# Side-chain edits in a minibinder against a Hungatella LytTr domain

The target was a LytTr DNA-binding domain protein from Hungatella, and the sequence used may represent a single domain of it.

Target sequence: MVYNMDDICFLESYDRKTSLVLGKKKIRVKARLDVEEQRLSSYHFVRINQYNLINMLQIRSMEGDEIHMANGEKLYISSSRRKLFMEKYRKFAQENFSVV

Starting binder sequence: NVDVKKMNRGERFRLVKALIERMLSIIQNMERALDAGDKKAARRYLEELKRVMKIFLEVVFEFLMVATEKDFAEVKSETKELKKMAAEATARL

Backbone model:
């Protein structure tokens, strides 16, 4: 199957079973989050906890540690990953909101 | 330097919008300078735009931490339009 990377909201993994989440659809894939975290870092994906690798393009809003995704799901940043997430999201914002 | 982290969502949004309006005004001044053939003035406006843009990026990051979906989309759309205008003006230098 071929998916536009920008359309993927996040990957989720439970019990070593990984799915791509595209809006309301969840599609099982043969992937490991730790492997995909490295491969997808250049496509604006960031690991936020042990279960989720999220597409920063699909972040709708945030309230504290609660990230609201474009598909309506709410995901949570683990405390150990908060600093790295904020550093990556700041760089993402600079790349996406720069005027000059 | 304003401490944006102490501002509520509405205050951050209003600050972001004010900075967008300021960048638009600077770009329009740059365009007028270019229309008049005054490239020295146009370059001064470009440097001013860069200074305001640096402030804007810090403020917009803090705004994104609390932004609603509607406000996010509005700011993203307006920023995209400013980028287009700035690129066109810079090409005329």
């Amino acid at each position: 199957m071929v998916y536009n990377m920008d359309d993927i909201c996040f990957l989720e993994s439970y019990d070593r079973k990984t799915s791509l989440v595209l809006g309301k659809k969840k599609i099982r894939v043969k992937a490991r989050l730790d492997v995909e975290e490295q491969r997808l870092s250049s496509y604006h994906f960031v690991r936020i906890n042990q279960y989720n690798l999220i597409n920063m393009l699909q972040i709708r809003s945030m309230e504290g540690d609660e990230i609201h995704m474009a598909n309506g799901e709410k995901l949570y940043i683990s405390s150990s990953r908060r600093k790295l997430f904020m550093e990556k999201y700041r760089k993402f914002a600079q790349e996406n909101f720069s005027v000059v | 330097n304003v401490d944006v982290k102490k501002m509520n969502r509405g205050e951050r949004f209003r600050l972001v919008k004010a900075l967008i309006e300021r960048m638009l005004s600077i770009i329009q001044n740059m365009e007028r300078a270019l229309d008049a053939g005054d490239k020295k003035a146009a370059r001064r406006y470009l440097e001013e735009l860069k200074r305001v843009m640096k402030i804007f990026l810090e403020v917009v990051f803090e705004f994104l931490m609390v932004a609603t979906e509607k406000d996010f989309a509005e700011v993203k759309s307006e920023t995209k339009e400013l980028k287009k205008m700035a690129a066109e003006a810079t090409a005329r230098l």

The site comprised target residues I59 to M62, a helix bearing M86, Y89 and R90, and the C-terminal tail, F97 to V100. The 93-residue binder faced it mainly through helices 2 and 3. All structures and outcomes were computed, and none was measured in an assay. Each round edited the reference, meaning the best design so far.

## Round 1: I27E+F56L

Binder I27 in helix 1 grazed target V99, and F56 in helix 2 grazed target F97. With I27E+F56L, predicted association was strongly disfavored relative to the reference. No reliable pose emerged. A charge among the binder's hydrophobic residues may have disturbed its fold, although neither edit was tested alone.

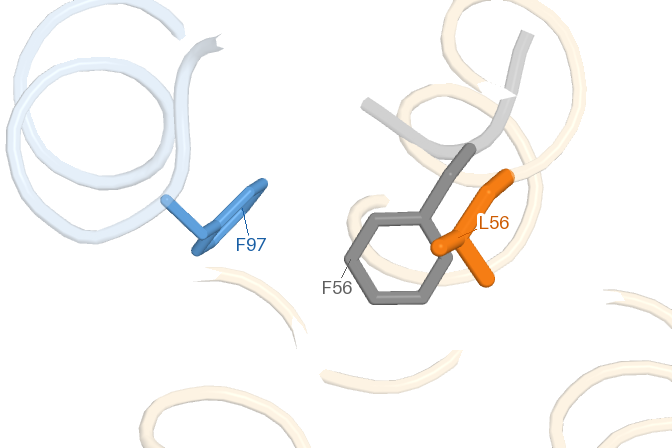
Binder edit F56L beside target F97, with the old side chain in gray, the new one in orange and the target in blue. In every panel, a dashed line is a polar contact in that particular model; the text follows the consensus of the predictions, so the two can differ.

## Round 2: L82Y

Binder L82 in helix 3 rested against target V99. With L82Y, the binder was predicted to bind far more loosely. It could not be placed with confidence, perhaps because a bulky phenol did not fit where leucine had met the small valine.

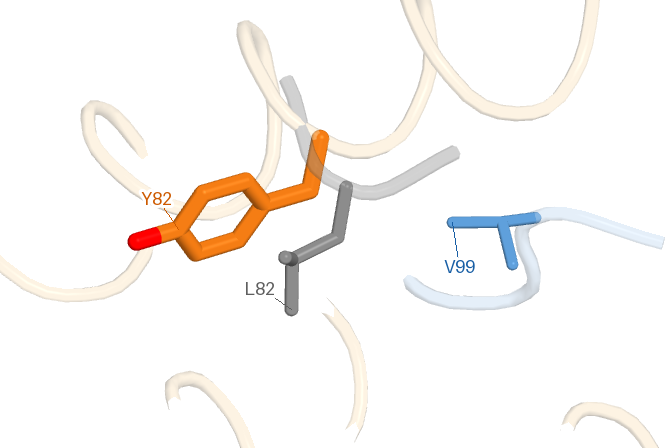
Binder edit L82Y beside target V99.

## Round 3: L64V+M65F

In binder helix 2, L64 contacted target Y89 and F97, while M65 contacted target M62 and M86. For L64V+M65F, computed affinity declined. The pose was uncertain. Valine may have been too short to reach the aromatic pair, or phenylalanine too rigid to replace methionine.

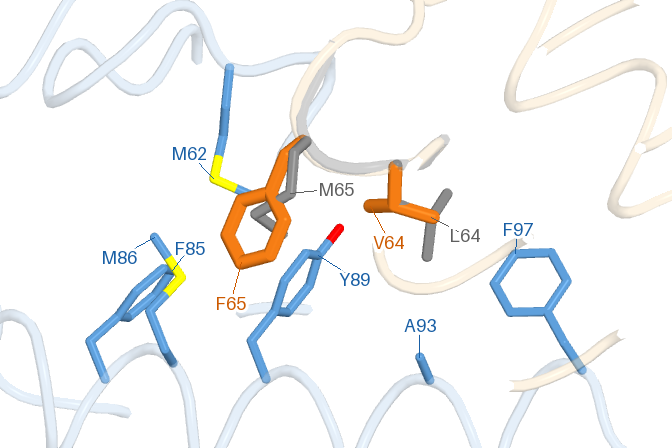
Binder edits L64V+M65F laid onto the reference pose, near target M62, M86, Y89 and F97.

## Round 4: E58P+L64Q

Binder E58 in helix 2 formed a salt bridge with target R90, and L64 lay against target Y89 and F97. With E58P+L64Q, modelled association was strongly disfavored. No dependable complex was obtained. Proline removes the charge and tends to break helices, while glutamine is a polar substitute for leucine, so either edit could have been responsible.

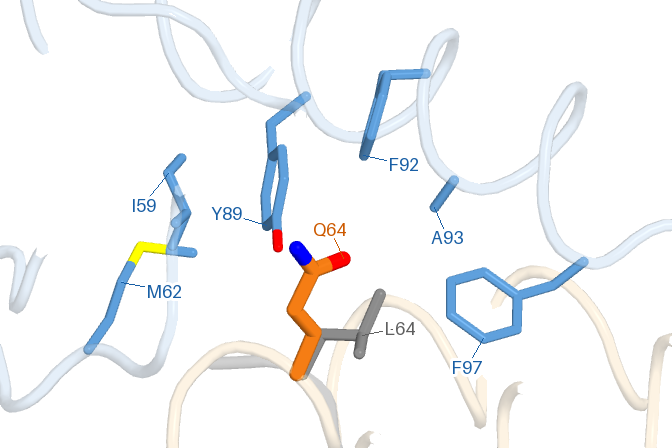
Binder edit L64Q laid onto the reference pose, near target Y89, A93 and F97.

## Round 5: F72L

Binder F72 in helix 3 packed against target F97. With F72L, the binder was predicted to bind about as well as the reference, which was retained. Leucine only brushed target R60 and F97, suggesting that the phenyl ring had contributed little.

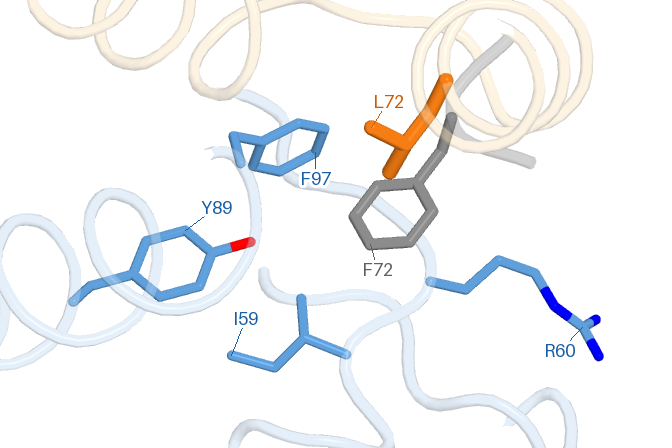
Binder edit F72L among target I59, R60, Y89 and F97.

## Round 6: F72H

F72H replaced the same binder ring beside target F97. Predicted affinity improved greatly, and this variant became the reference. Histidine lay against target R60 and hydrogen-bonded to its backbone. The gain probably arose because imidazole can pair with exposed backbone, which neither a phenylalanine nor a leucine side chain can do.

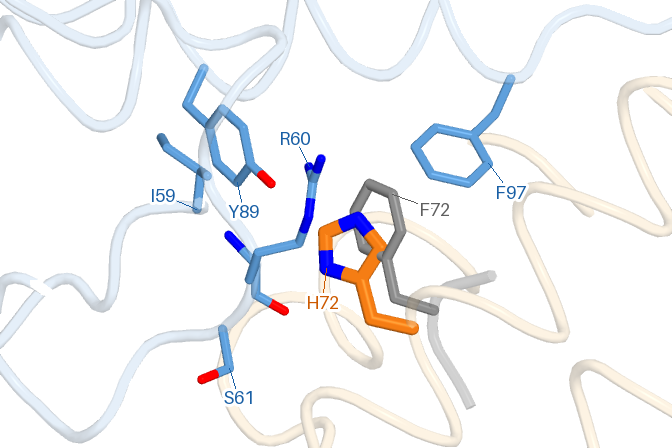
Binder edit F72H among target I59, R60, S61, Y89 and F97.

## Round 7: M65F+E69D

Binder M65 now touched target M62, M86 and Y89, and E69 in helix 3 lay along target R60. With M65F+E69D, computed association was strongly disfavored. The binder's placement was unreliable. Phenylalanine may have crowded the patch, or aspartate may have fallen short of the arginine.

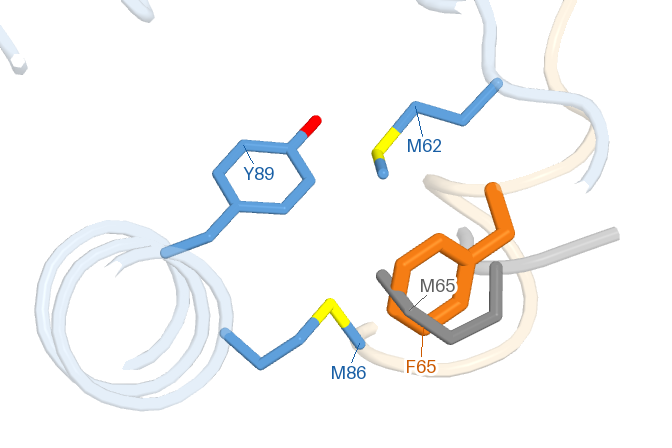
Binder edit M65F near target M62, M86 and Y89.

## Round 8: T79W+L82Y

In binder helix 3, T79 met target F97 and L82 met target V99. With T79W+L82Y, the binder was expected to bind far more loosely. No trustworthy pose resulted. L82Y alone had fared similarly and could account for the loss, leaving the effect of tryptophan unknown.

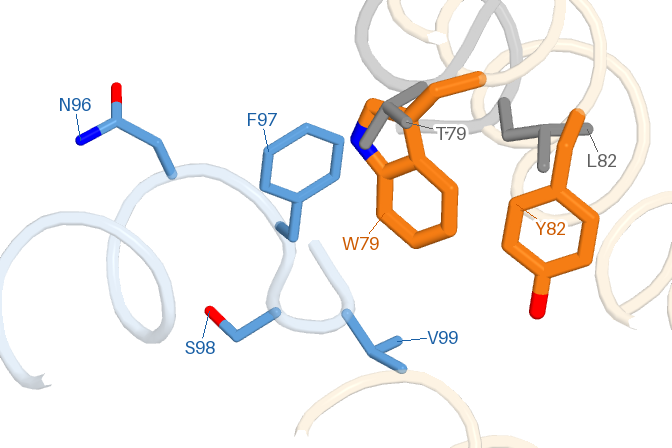
Binder edits T79W+L82Y along target N96 to V99.

## Round 9: A67G+K83R

Binder loop residue A67 lightly touched target S61 and M62, while K83 in helix 3 leaned on target V99. For A67G+K83R, predicted affinity declined. Glycine grazed only target S61, whereas arginine kept the valine contact and hydrogen-bonded to the backbone of target N96 and S98. These added bonds did not explain the decline, which may have reflected a more flexible loop.

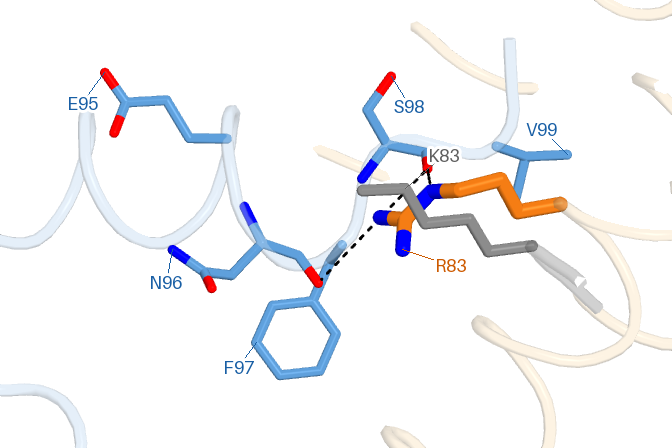
Binder edit K83R along target E95 to V99.

## Round 10: E69R+S77K

In binder helix 3, E69 contacted target R60, and S77 had no consistent target partner. With E69R+S77K, modelled association was strongly disfavored. Binder R69 still lay against target R60, bringing two positive charges together, while K77 made no lasting contact. Repulsion was the likeliest cause, although E69R was not tested alone.

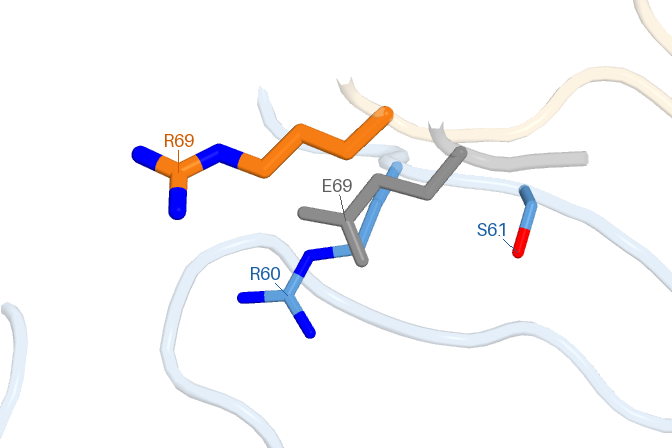
Binder edit E69R beside target R60 and S61.

## Round 11: L64W

Binder L64 sat against target Y89 and F97. With L64W, the binder was predicted to bind much more weakly. Its position on the target was unresolved. The indole was probably too large for a space that accommodated leucine.

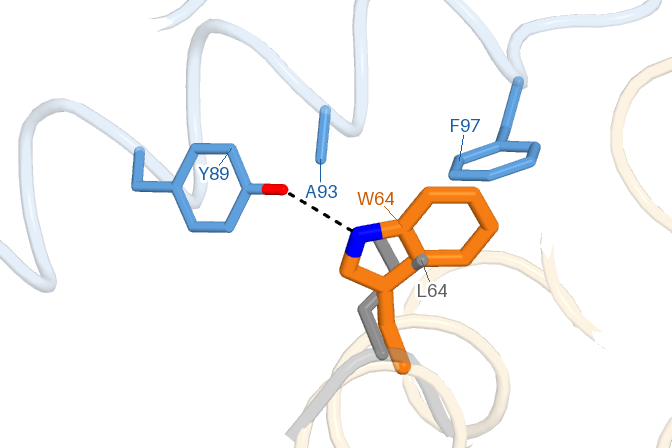
Binder edit L64W near target Y89, A93 and F97.

## Round 12: M53N+M65I

In binder helix 2, M53 touched target V99 and V100, and M65 touched target M62, M86 and Y89. For M53N+M65I, computed affinity improved, and both edits joined F72H in the reference.

Asparagine kept both valine contacts and hydrogen-bonded to target S98 and the backbone of V99. Isoleucine retained only target Y89, and binder L57 gained contact with target S98. A small polar residue plausibly suited the tail's exposed polar groups, but the contributions of the two edits could not be separated.

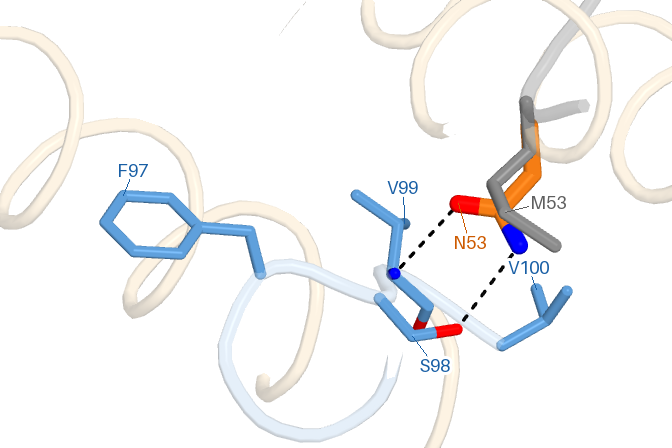
Binder edit M53N along target F97 to V100.

## Round 13: L49W

Binder L49 in helix 2 contacted target V100. With L49W, predicted association was strongly disfavored. Tryptophan reached both target V99 and V100, and binder T79 also met target V99. However, binder N53 lost its hydrogen bond to target S98, and binder L57 lost contact with target F97. The large ring may have shifted the tail out of a better arrangement.

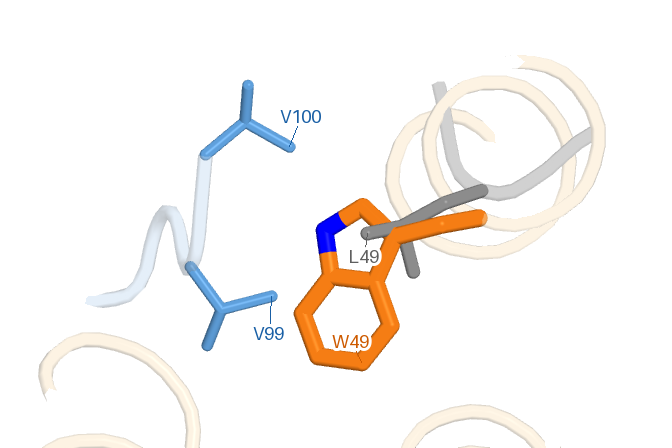
Binder edit L49W beside target V99 and V100.

## Round 14: V60L+K76I

Binder V60 in helix 2 and K76 in helix 3 both touched target F97, and the lysine also hydrogen-bonded to the backbone of target L57. With V60L+K76I, the binder was predicted to bind more tightly, and both edits were carried forward.

Both new side chains packed against target F97, which binder F56 and L57 no longer touched. Binder F56 now met target V99, I65 reached target M62, and the hydrogen bond from H72 moved from the backbone of target R60 to that of I59. The two aliphatic residues may have seated the target's ring better, though neither was tested alone.

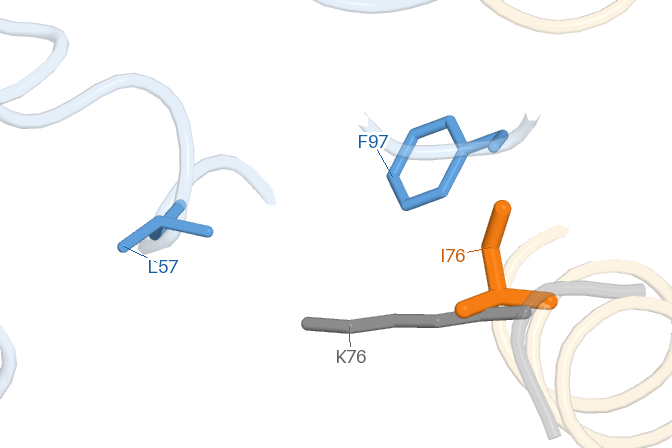
Binder edit K76I near target L57 and F97.

## Round 15: H72W

Binder H72 hydrogen-bonded to the backbone of target I59 and rested on target R60. For H72W, modelled affinity declined. Tryptophan touched both residues but lacked the hydrogen bond. Together with the phenylalanine and leucine variants, this suggested that a well-placed polar group mattered more here than hydrophobic surface.

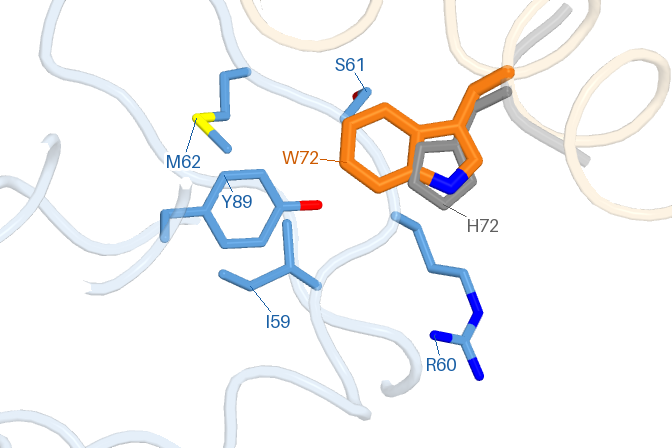
Binder edit H72W near target I59 to M62 and Y89.

## Round 16: K50N+N53D

In binder helix 2, K50 touched target V100, while N53 contacted both terminal valines and hydrogen-bonded to target S98 and the V99 backbone. With K50N+N53D, predicted association was roughly on par with the reference, which was retained. Binder N50 only skimmed target V100. Aspartate contacted target S98 to V100 and hydrogen-bonded to the backbone of both valines, but not to the serine. Binder E58 gained a salt bridge with target R90, while F56 lost contact with target V99. Gains and losses may have cancelled.

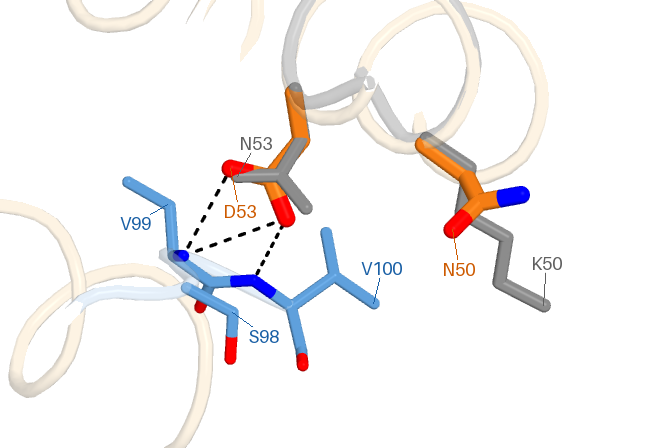
Binder edits K50N+N53D along target S98, V99 and V100.

## Final design and target preferences

The best design came from round 14 and carried M53N+V60L+M65I+F72H+K76I. It ranked far above the start, with a confidently predicted interface.

Final binder sequence: NVDVKKMNRGERFRLVKALIERMLSIIQNMERALDAGDKKAARRYLEELKRVNKIFLEVLFEFLIVATEKDHAEVISETKELKKMAAEATARL

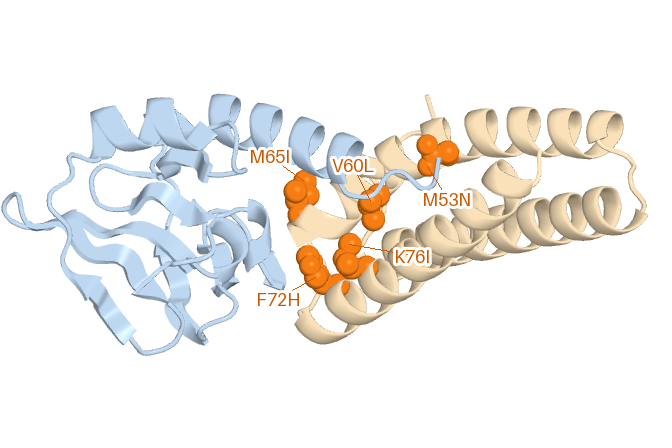
The final complex, with the target in pale blue, the binder in pale orange and side chains that differ from the start as orange spheres.

The predictions favored moderately sized, largely nonpolar side chains around the target's hydrophobic residues. Binder L60, L64, I76 and T79 surrounded target F97; binder F61, L64 and I65 met target Y89; and binder L82 and L49 covered target V99 and V100, respectively. Beside exposed target backbone, compact hydrogen-bonding residues were favored: most clearly histidine at binder position 72, and more tentatively asparagine or aspartate at 53. Binder glutamates at 62 and 69 complemented target R90 and R60, although position 62 was never varied.

The predictions disfavored tryptophan at binder positions 49, 64 and 72, and tyrosine at 82. Paired edits also argued, less directly, against positive charge at 69, phenylalanine at 65, a shorter or polar residue at 64, charge at 27, proline within helix 2 and glycine at 67.